# Mutating a nanobody against an Aspergillus Ecp2 domain protein

The target was an Ecp2 effector protein domain-containing protein from Aspergillus.

Target sequence: MRLSLITLFAAPFAAMTSAHTVNCWGKALHPEKNDLETIIRYVNKRIAIAKEAGTWINEVIHPNSCVYIACVKDLAISVRACNIGKQTIRPSLQNVANTMNVILNDCTEEYDGKKVSGGVVDHPDGYQLIVQEDDTCKY

Starting nanobody, numbered sequentially along the chain: EVQLVESGGGLVQAGGSLRLSCAASGSIDNVLVVGWYRQAPGKQRVVVASIDGGGKTTYSNSVKGRFTISRDNAKNTVYLQMNSLKPEDTAVYYCWLFLIMRGQYWGQGTQVTVSS

Predicted starting complex, target first:
């Protein structure tokens, strides 16, 4: 009778959470939740198209500058990524989309009879993501 | 460095009015939002009103219709006109400012006391 000792090495599951700083600002940055969801769907579609083409998308953000991820006139919402560091950063669009979902998941609340979801994330990769109602968008 | 100084607080009877001012000094650029929070005794600090860089205002439900936020960009000053004051409006009122990429700044607060 052979007894085999099976040694199971349990690798610790790495925590999936990153060290984000999230500020939902209560009702101060109040884009509609549905409009943020629409932007996330468009961004996810862009990511999927790039993956099918064998590529991916990086956002290039120079020091002391912002790029618009989206600024949608008809939805009155904008999403910006601003470089809070001293060197050019190149986060993937997937990384940025994940950060938009942090706002959606953590910052959704009721305002004036509507669900709203907006705020600011300081991301550990050195960018500040800003999701807000924005009437200045032209596209 | 950015400094925020509130003024205009005080004691007022219910039904009365006050106007708070918040003067910002230092380098003010890239304003995301500026506004007013309040903290009642033994409670958390909560938003009262805000105005964003494009001039869009928001109000908490408890003050909507009674309070009006406004700003004077030439003076770097934000105001809170407080009408029809109630005892539950009694709190320390804080000016608050967020500058894109630079973060948030708070004033030291001004006491508002509304007696019945």
């Amino acid at each position: 009778m052979r007894l085999s000792l099976i040694t199971l090495f349990a690798a610790p599951f790495a925590a999936m959470t990153s060290a984000h700083t999230v500020n939902c600002w209560g009702k101060a940055l109040h884009p509609e939740k549905n409009d943020l969801e629409t932007i996330i769907r468009y961004v996810n579609k862009r990511i999927a198209i790039a993956k099918e083409a064998g590529t991916w998308i990086n956002e290039v953000i120079h020091p002391n500058s912002c790029v618009y991820i989206a600024c949608v006139k008809d939805l009155a919402i904008s999403v910006r990524a601003c470089n809070i560091g001293k060197q050019t950063i190149r986060p993937s669009l997937q990384n940025v989309a994940n950060t938009m979902n942090v706002i959606l998941n953590d910052c959704t609340e009721e305002y004036d009879g509507k669900k709203v979801s907006g705020g600011v994330v300081d991301h550990p990769d050195g960018y500040q993501l800003i999701v807000q109602e924005d009437d200045t968008c032209k596209y | 460095e950015v400094q925020l100084v509130e003024s205009g607080g005080g004691l007022v009877q219910a039904g009365g009015s006050l106007r708070l001012s918040c003067a910002a000094s230092g380098s003010i650029d890239n304003v995301l939002v500026v506004g007013w929070y309040r903290q009642a005794p033994g409670k958390q600090r909560v938003v009262v009103a805000s105005i964003d860089g494009g001039g869009k205002t928001t109000y908490s439900n408890s003050v909507k219709g009674r309070f009006t936020i406004s700003r004077d960009n030439a003076k770097n000053t934000v105001y809170l006109q407080m009408n029809s004051l109630k005892p539950e409006d009694t709190a320390v009122y804080y000016c608050w400012l967020f500058l894109i990429m630079r973060g948030q700044y708070w004033g030291q607060g001004t006491q508002v006391t509304v007696s019945s």

Every structure and outcome here came from computation, and no affinity was measured.

## CDR3 and CDR2 on the target's strands and short helix

Engineered into the starting nanobody, F98V and M101F were predicted to loosen binding. In the binder's CDR3, Phe98 had rested against target Trp25, Val120 and Gln128. Met101 had lain against target Asn64, Cys66, Cys82 and Ile84, its backbone hydrogen-bonded to Gln128. The mutant could not be placed reliably, so either shrinking the first side chain or stiffening and widening the second may have spoiled the fit.

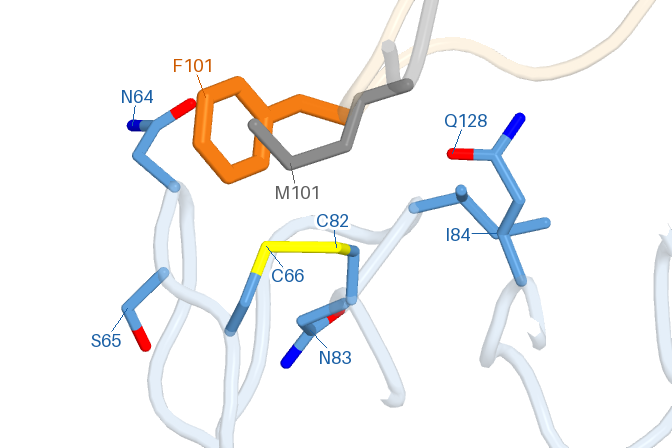
M101F beside target Asn64, Cys66, Cys82 and Ile84, with the old side chain gray, the new one orange and target residues blue, as in all close-ups. Here and below, any dashes link polar atoms that lie close in one sampled model; the text goes by what most predictions agree on, which may be fewer bonds.

The T58Q and W96I mutant had lower predicted affinity. At binder position 58 in CDR2, glutamine traded packing on target Lys27 for hydrogen bonds to His30 and Glu133. In CDR3, Trp96 had covered target Trp25 and Ala28, whereas isoleucine reached only Trp25. Binder Tyr37 and Gln104 also gained contacts, but these additions may not have made up for the lost packing.

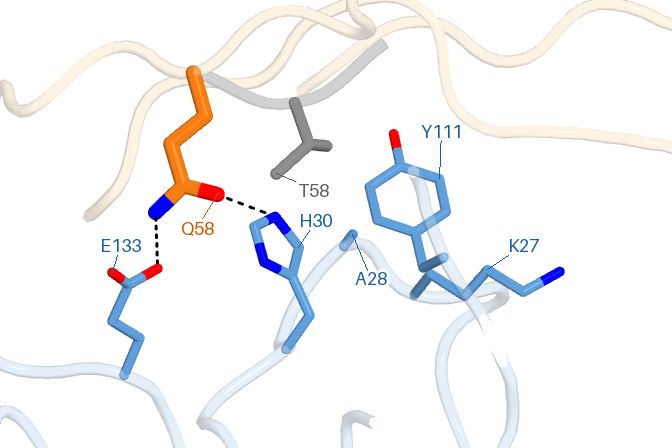
T58Q with target Lys27, His30 and Glu133.

My read on D52S with M101I was a probable gain in computed affinity, and this mutant became the working design. Binder position 52 in CDR2 made no lasting contact as either residue. Ile101 kept methionine's contacts with target Asn64, Cys82 and Ile84 and the backbone bond to Gln128, while touching Ser65 in place of Cys66. A less flexible hydrophobic side chain may have suited this patch, though removing the aspartate's charge could also have helped.

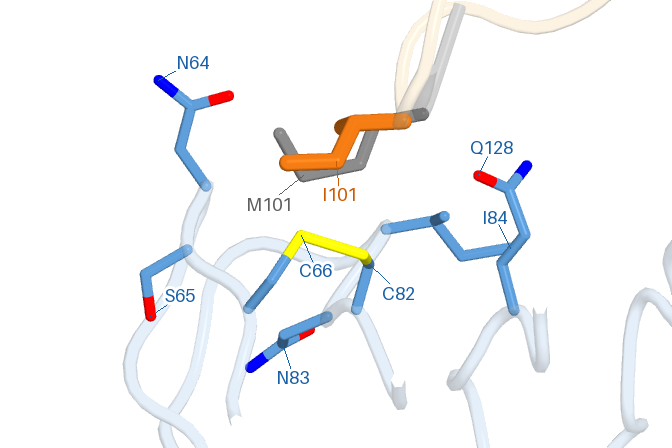
M101I with target Asn64, Ser65, Cys82 and Ile84.

I would call I100W with I101V a heavy loser for predicted binding. Binder Ile100 had leaned on target Ile130, next to the patch covered by Ile101. No dependable pose emerged, so crowding by tryptophan and a gap left by valine were both only possibilities.

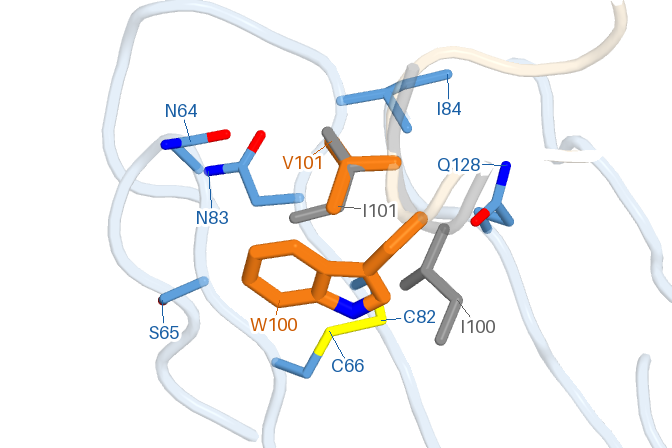
I101V and I100W laid onto the earlier design's pose, near target Cys82, Ile84 and Gln128.

The model suggested that S50R with Y59I hindered recognition of the target. In CDR2, Ser50 had only grazed target Ala28, while arginine packed on both Ala28 and Trp25. Isoleucine lost the faint contact of Tyr59 with target Tyr111, although binder Thr57 gained a backbone hydrogen bond there. The contacts did not explain the decline, but placing a charge against nonpolar residues may have been costly.

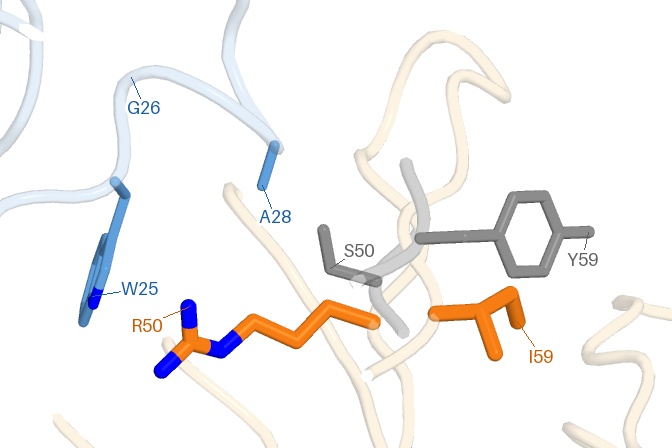
S50R and Y59I, with target Trp25, Gly26 and Ala28.

Introduced into the working design, T58E and F98L were predicted to loosen binding sharply. Binder Thr58 had been packing on target Tyr111, and Phe98 on Val120 and Gln128. The mutant had no trustworthy pose. Glutamate brought a charge to a packing site and leucine lacked the flat ring, and either could have been responsible.

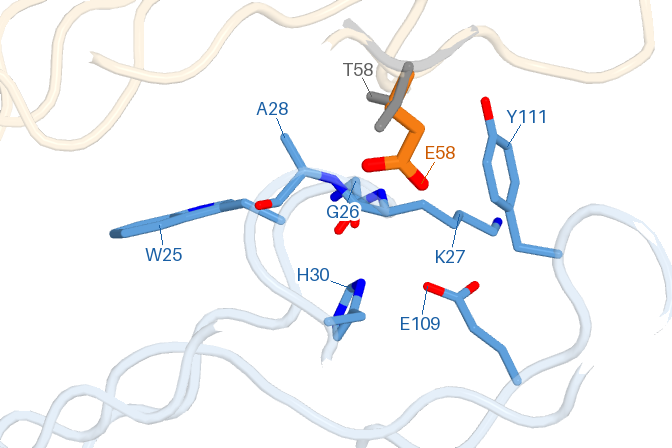
T58E laid onto the earlier design's pose, near target Lys27, His30, Glu109 and Tyr111.

For the modelled complex, Y59H with F98D was strongly affinity-reducing. Binder Tyr59 had only brushed target Tyr111, whereas Phe98 had packed against Val120 and Gln128. A carboxylate is expensive to shield from water, which made Asp98 the likelier culprit, but no reliable pose was available to check this.

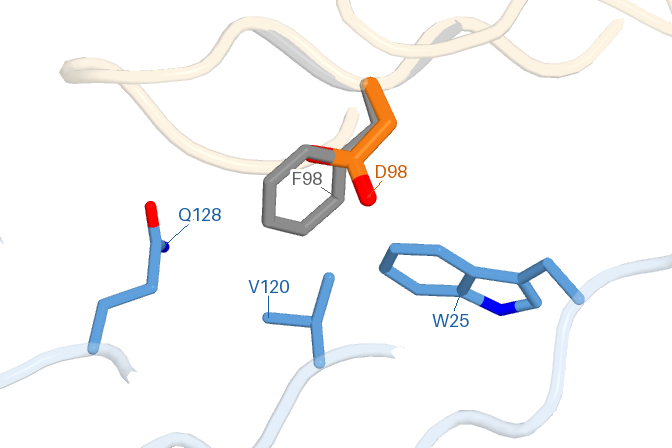
F98D laid onto the earlier design's pose, near target Trp25, Val120 and Gln128.

My read on S52R with I100V was probably no real difference in predicted affinity, and neither mutation was kept. Where serine had made no stable contact, binder Arg52 formed a salt bridge with target Glu133 and hydrogen bonds to the backbones of Leu29 and Glu133. Val100 retained Ile130 and added Cys82. The cost of desolvating and immobilizing arginine may have offset its bonds, or the two mutations may have cancelled out.

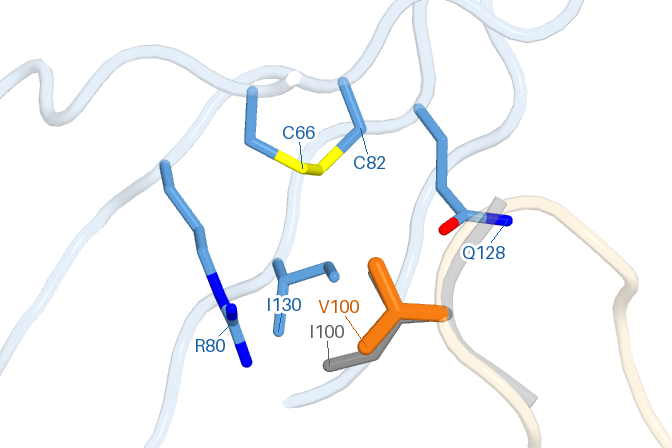
I100V with target Cys82 and Ile130.

I would call I100V with I101T a major loss for predicted binding, and the mutant yielded no credible pose. Valine at binder position 100 had just been tolerated with a different partner, so suspicion fell on Thr101. Threonine is branched like isoleucine but shorter and polar, plausibly a poor match for target Cys82 and Ile84.

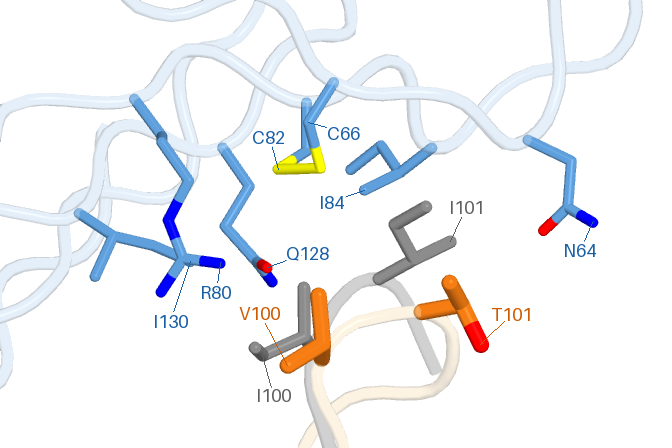
I101T and I100V laid onto the earlier design's pose, near target Cys82, Ile84 and Ile130.

The model suggested that I101F with Q104Y greatly hindered recognition. Binder Phe101 kept the backbone bond to target Gln128 and picked up Cys66, but lost Ile84. In CDR3, Tyr104 hydrogen-bonded to target Asn23, which glutamine had scarcely reached, and packed on Asn23 and Trp25. With so much contact retained or added, the size of the drop was hard to explain, though the ring at 101 may have fitted poorly.

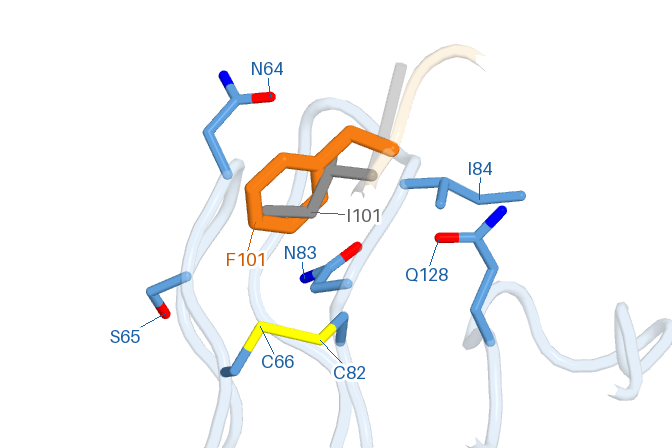
I101F with target Asn64, Cys66, Cys82 and Ile84.

## The CDR2 edge near target Tyr111 and the CDR3 contacts

Engineered into the working design, T58S and Y59T were predicted to tighten binding, and both were carried forward. Binder Ser58 kept threonine's contact with target Tyr111, added His30 and hydrogen-bonded to the backbone of Lys27. Position 59 went from grazing Tyr111 to forming a backbone hydrogen bond with it, and binder Gln104 settled against Trp25. Smaller side chains may have let CDR2 sit closer, although the credit could not be divided between them.

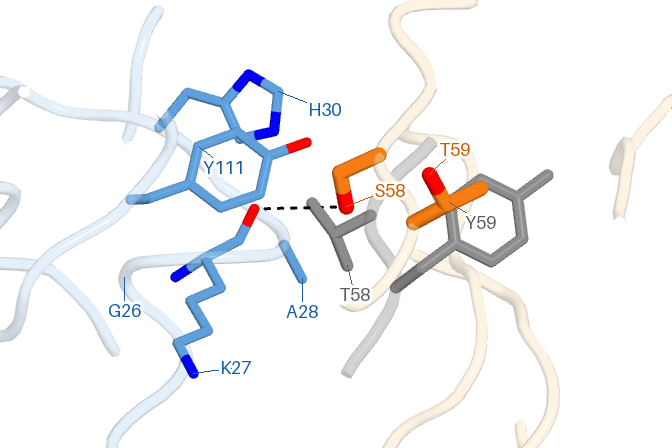
T58S and Y59T with target Lys27, His30 and Tyr111.

The T57H and F98H mutant showed a steep fall in computed affinity. In CDR2, His57 lost threonine's light touch on target His30. Binder Phe98 had spanned target Trp25, Val120 and Gln128, but histidine held only Val120, and Gln104 also left Trp25. A smaller, more polar ring seemed unable to stand in for phenylalanine.

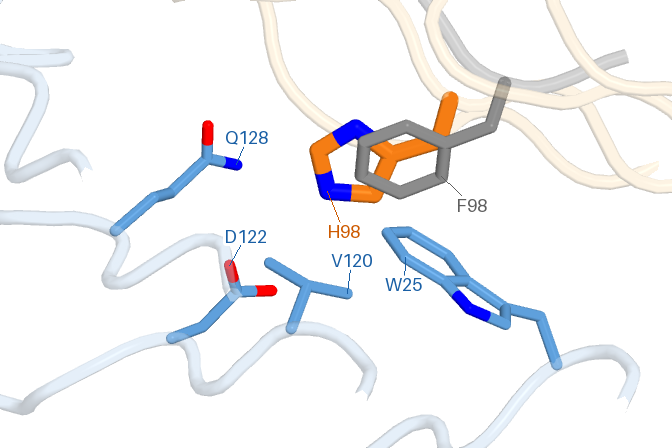
F98H with target Trp25, Val120 and Gln128.

My read on S58T with I101F was a probable large loss in predicted affinity. Binder Thr58 lacked serine's hydrogen bond to the target Lys27 backbone and only skimmed Lys27 and Tyr111. Phe101 again missed target Ile84, and Gln104 lost Trp25. Both loops gave up contacts, so neither mutation could take the blame alone.

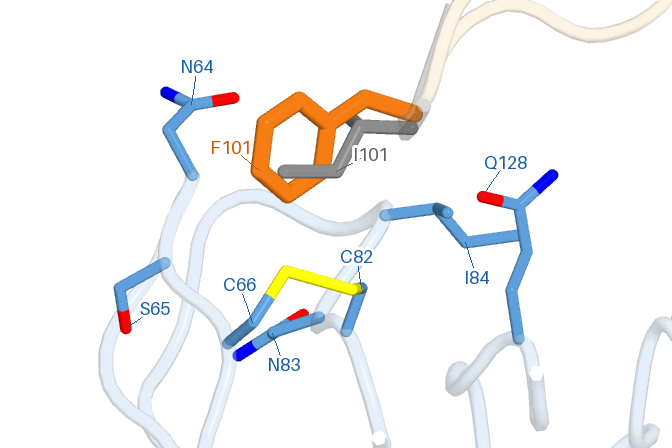
I101F with target Ser65, Cys66, Cys82 and Ile84.

I would call S50N with I101N a big loser for modelled binding. Binder Ser50 had been sitting against target Ala28, and Ile101 against the patch around Cys66, Cys82 and Ile84. No convincing pose was found. A polar amide on that largely nonpolar patch was a plausible cause, as was extra bulk beside Ala28.

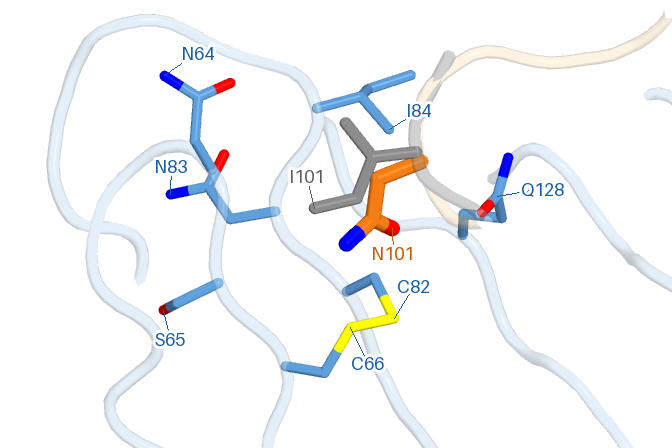
I101N laid onto the earlier design's pose, near target Cys66, Cys82 and Ile84.

The model suggested that G54S with T59Y enhanced recognition, and this mutant became the working design. Binder position 54 had no persistent target contact before or after. The restored Tyr59 kept the backbone bond to target Tyr111, so that bond did not require threonine, and binder Thr57 gained a backbone hydrogen bond to His30. Serine is more restricted than glycine and may have steadied CDR2, but the returning tyrosine could equally have contributed.

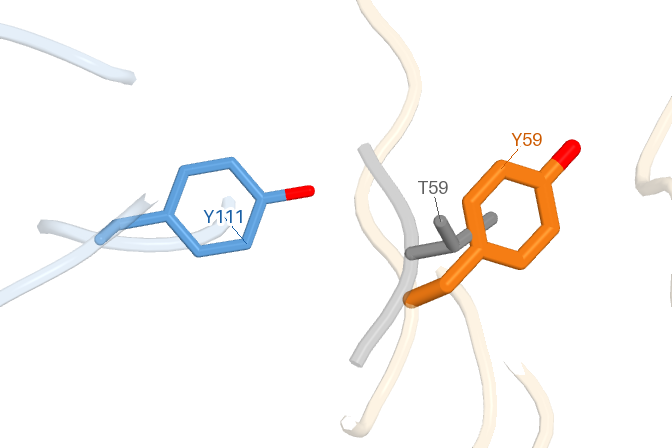
T59Y with target Tyr111.

Placed in the working design, S58T and Q104R were predicted to loosen binding greatly. Binder Thr58 kept the bond to the target Lys27 backbone and the packing on Tyr111, and added contacts with Lys27, Ala28 and His30. Arg104 engaged target Asn23 and Trp25 just as glutamine had. Binder Thr57 lost its backbone bond to His30, but that alone hardly explained so large a drop.

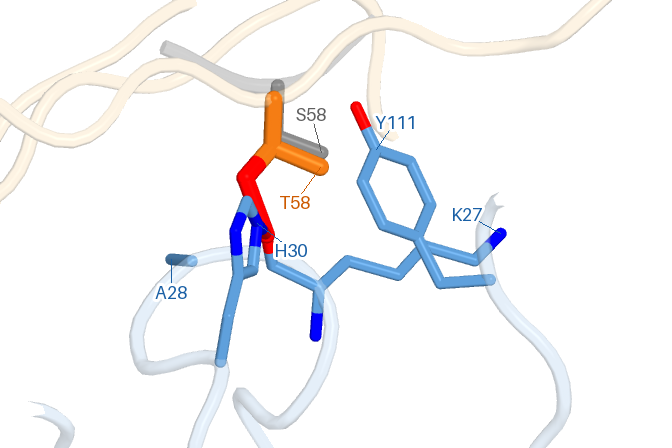
S58T with target Lys27, Ala28, His30 and Tyr111.

For the modelled complex, S58T with I101Y was severely affinity-reducing. Binder Thr58 still bonded to target Lys27 but left Tyr111, and the backbone bonds of Thr57 and Tyr59 disappeared. Tyr101 gained a hydrogen bond to the target Asn64 backbone while losing Ile84 and the bond to Gln128, and Phe98 also slipped off Gln128. The extra methyl at 58, the ring at 101 or both may have shifted the binder.

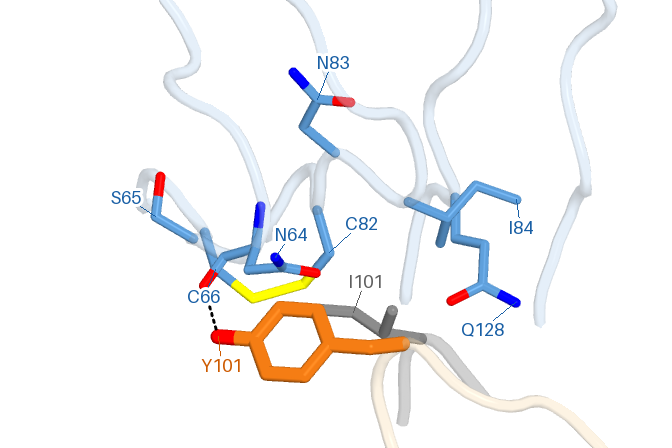
I101Y with target Asn64, Cys82, Ile84 and Gln128.

## The interface as a whole

The best design came from the G54S and T59Y mutant and differed from the start by D52S, G54S, T58S and M101I. It was predicted to bind far better than the starting nanobody, with a confidently modelled interface.

Final sequence: EVQLVESGGGLVQAGGSLRLSCAASGSIDNVLVVGWYRQAPGKQRVVVASISGSGKTSYSNSVKGRFTISRDNAKNTVYLQMNSLKPEDTAVYYCWLFLIIRGQYWGQGTQVTVSS

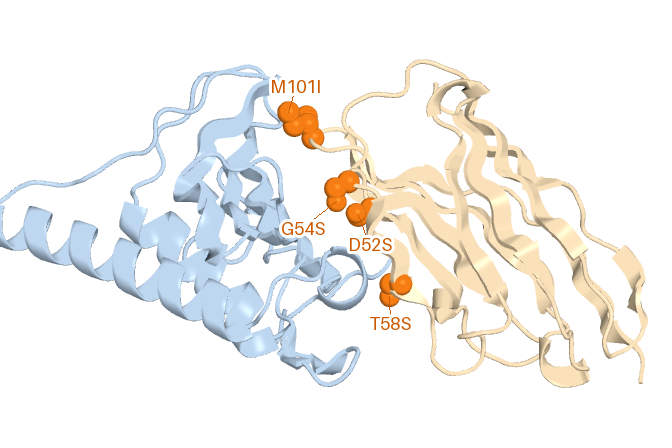
The whole final complex, with the target pale blue, the binder pale orange and side chains that differ from the start as orange spheres.

Because mutations came in pairs, the preferences at single positions remained inferences. In CDR3, the predictions favored a medium-sized aliphatic side chain at binder position 101, with isoleucine covering target Asn64, Ser65, Cys66, Cys82 and Ile84 and bonding through its backbone to Gln128. Every mutant with a shorter, polar or aromatic residue there fared worse. They also favored Phe98 against target Trp25, Val120 and Gln128, Trp96 against Trp25, isoleucine or perhaps valine at 100 against Ile130, and Gln104 beside Asn23 and Trp25.

In CDR2, the predictions favored a small serine at 58, bonded to the target Lys27 backbone and flanked by backbone bonds from Thr57 to His30 and from Tyr59 to Tyr111. Binder Leu32 packed on target Trp25, Leu29 and Ile130, while Lys56 and Lys64 formed salt bridges with Glu133 and Asp112, though none of these binder residues was varied.

The predictions argued against replacing Phe98, enlarging Ser50 or Ser58, or putting a ring or polar group at 101. They favored close nonpolar packing and backbone hydrogen bonds, while longer side chains that added contacts repeatedly failed to improve the design.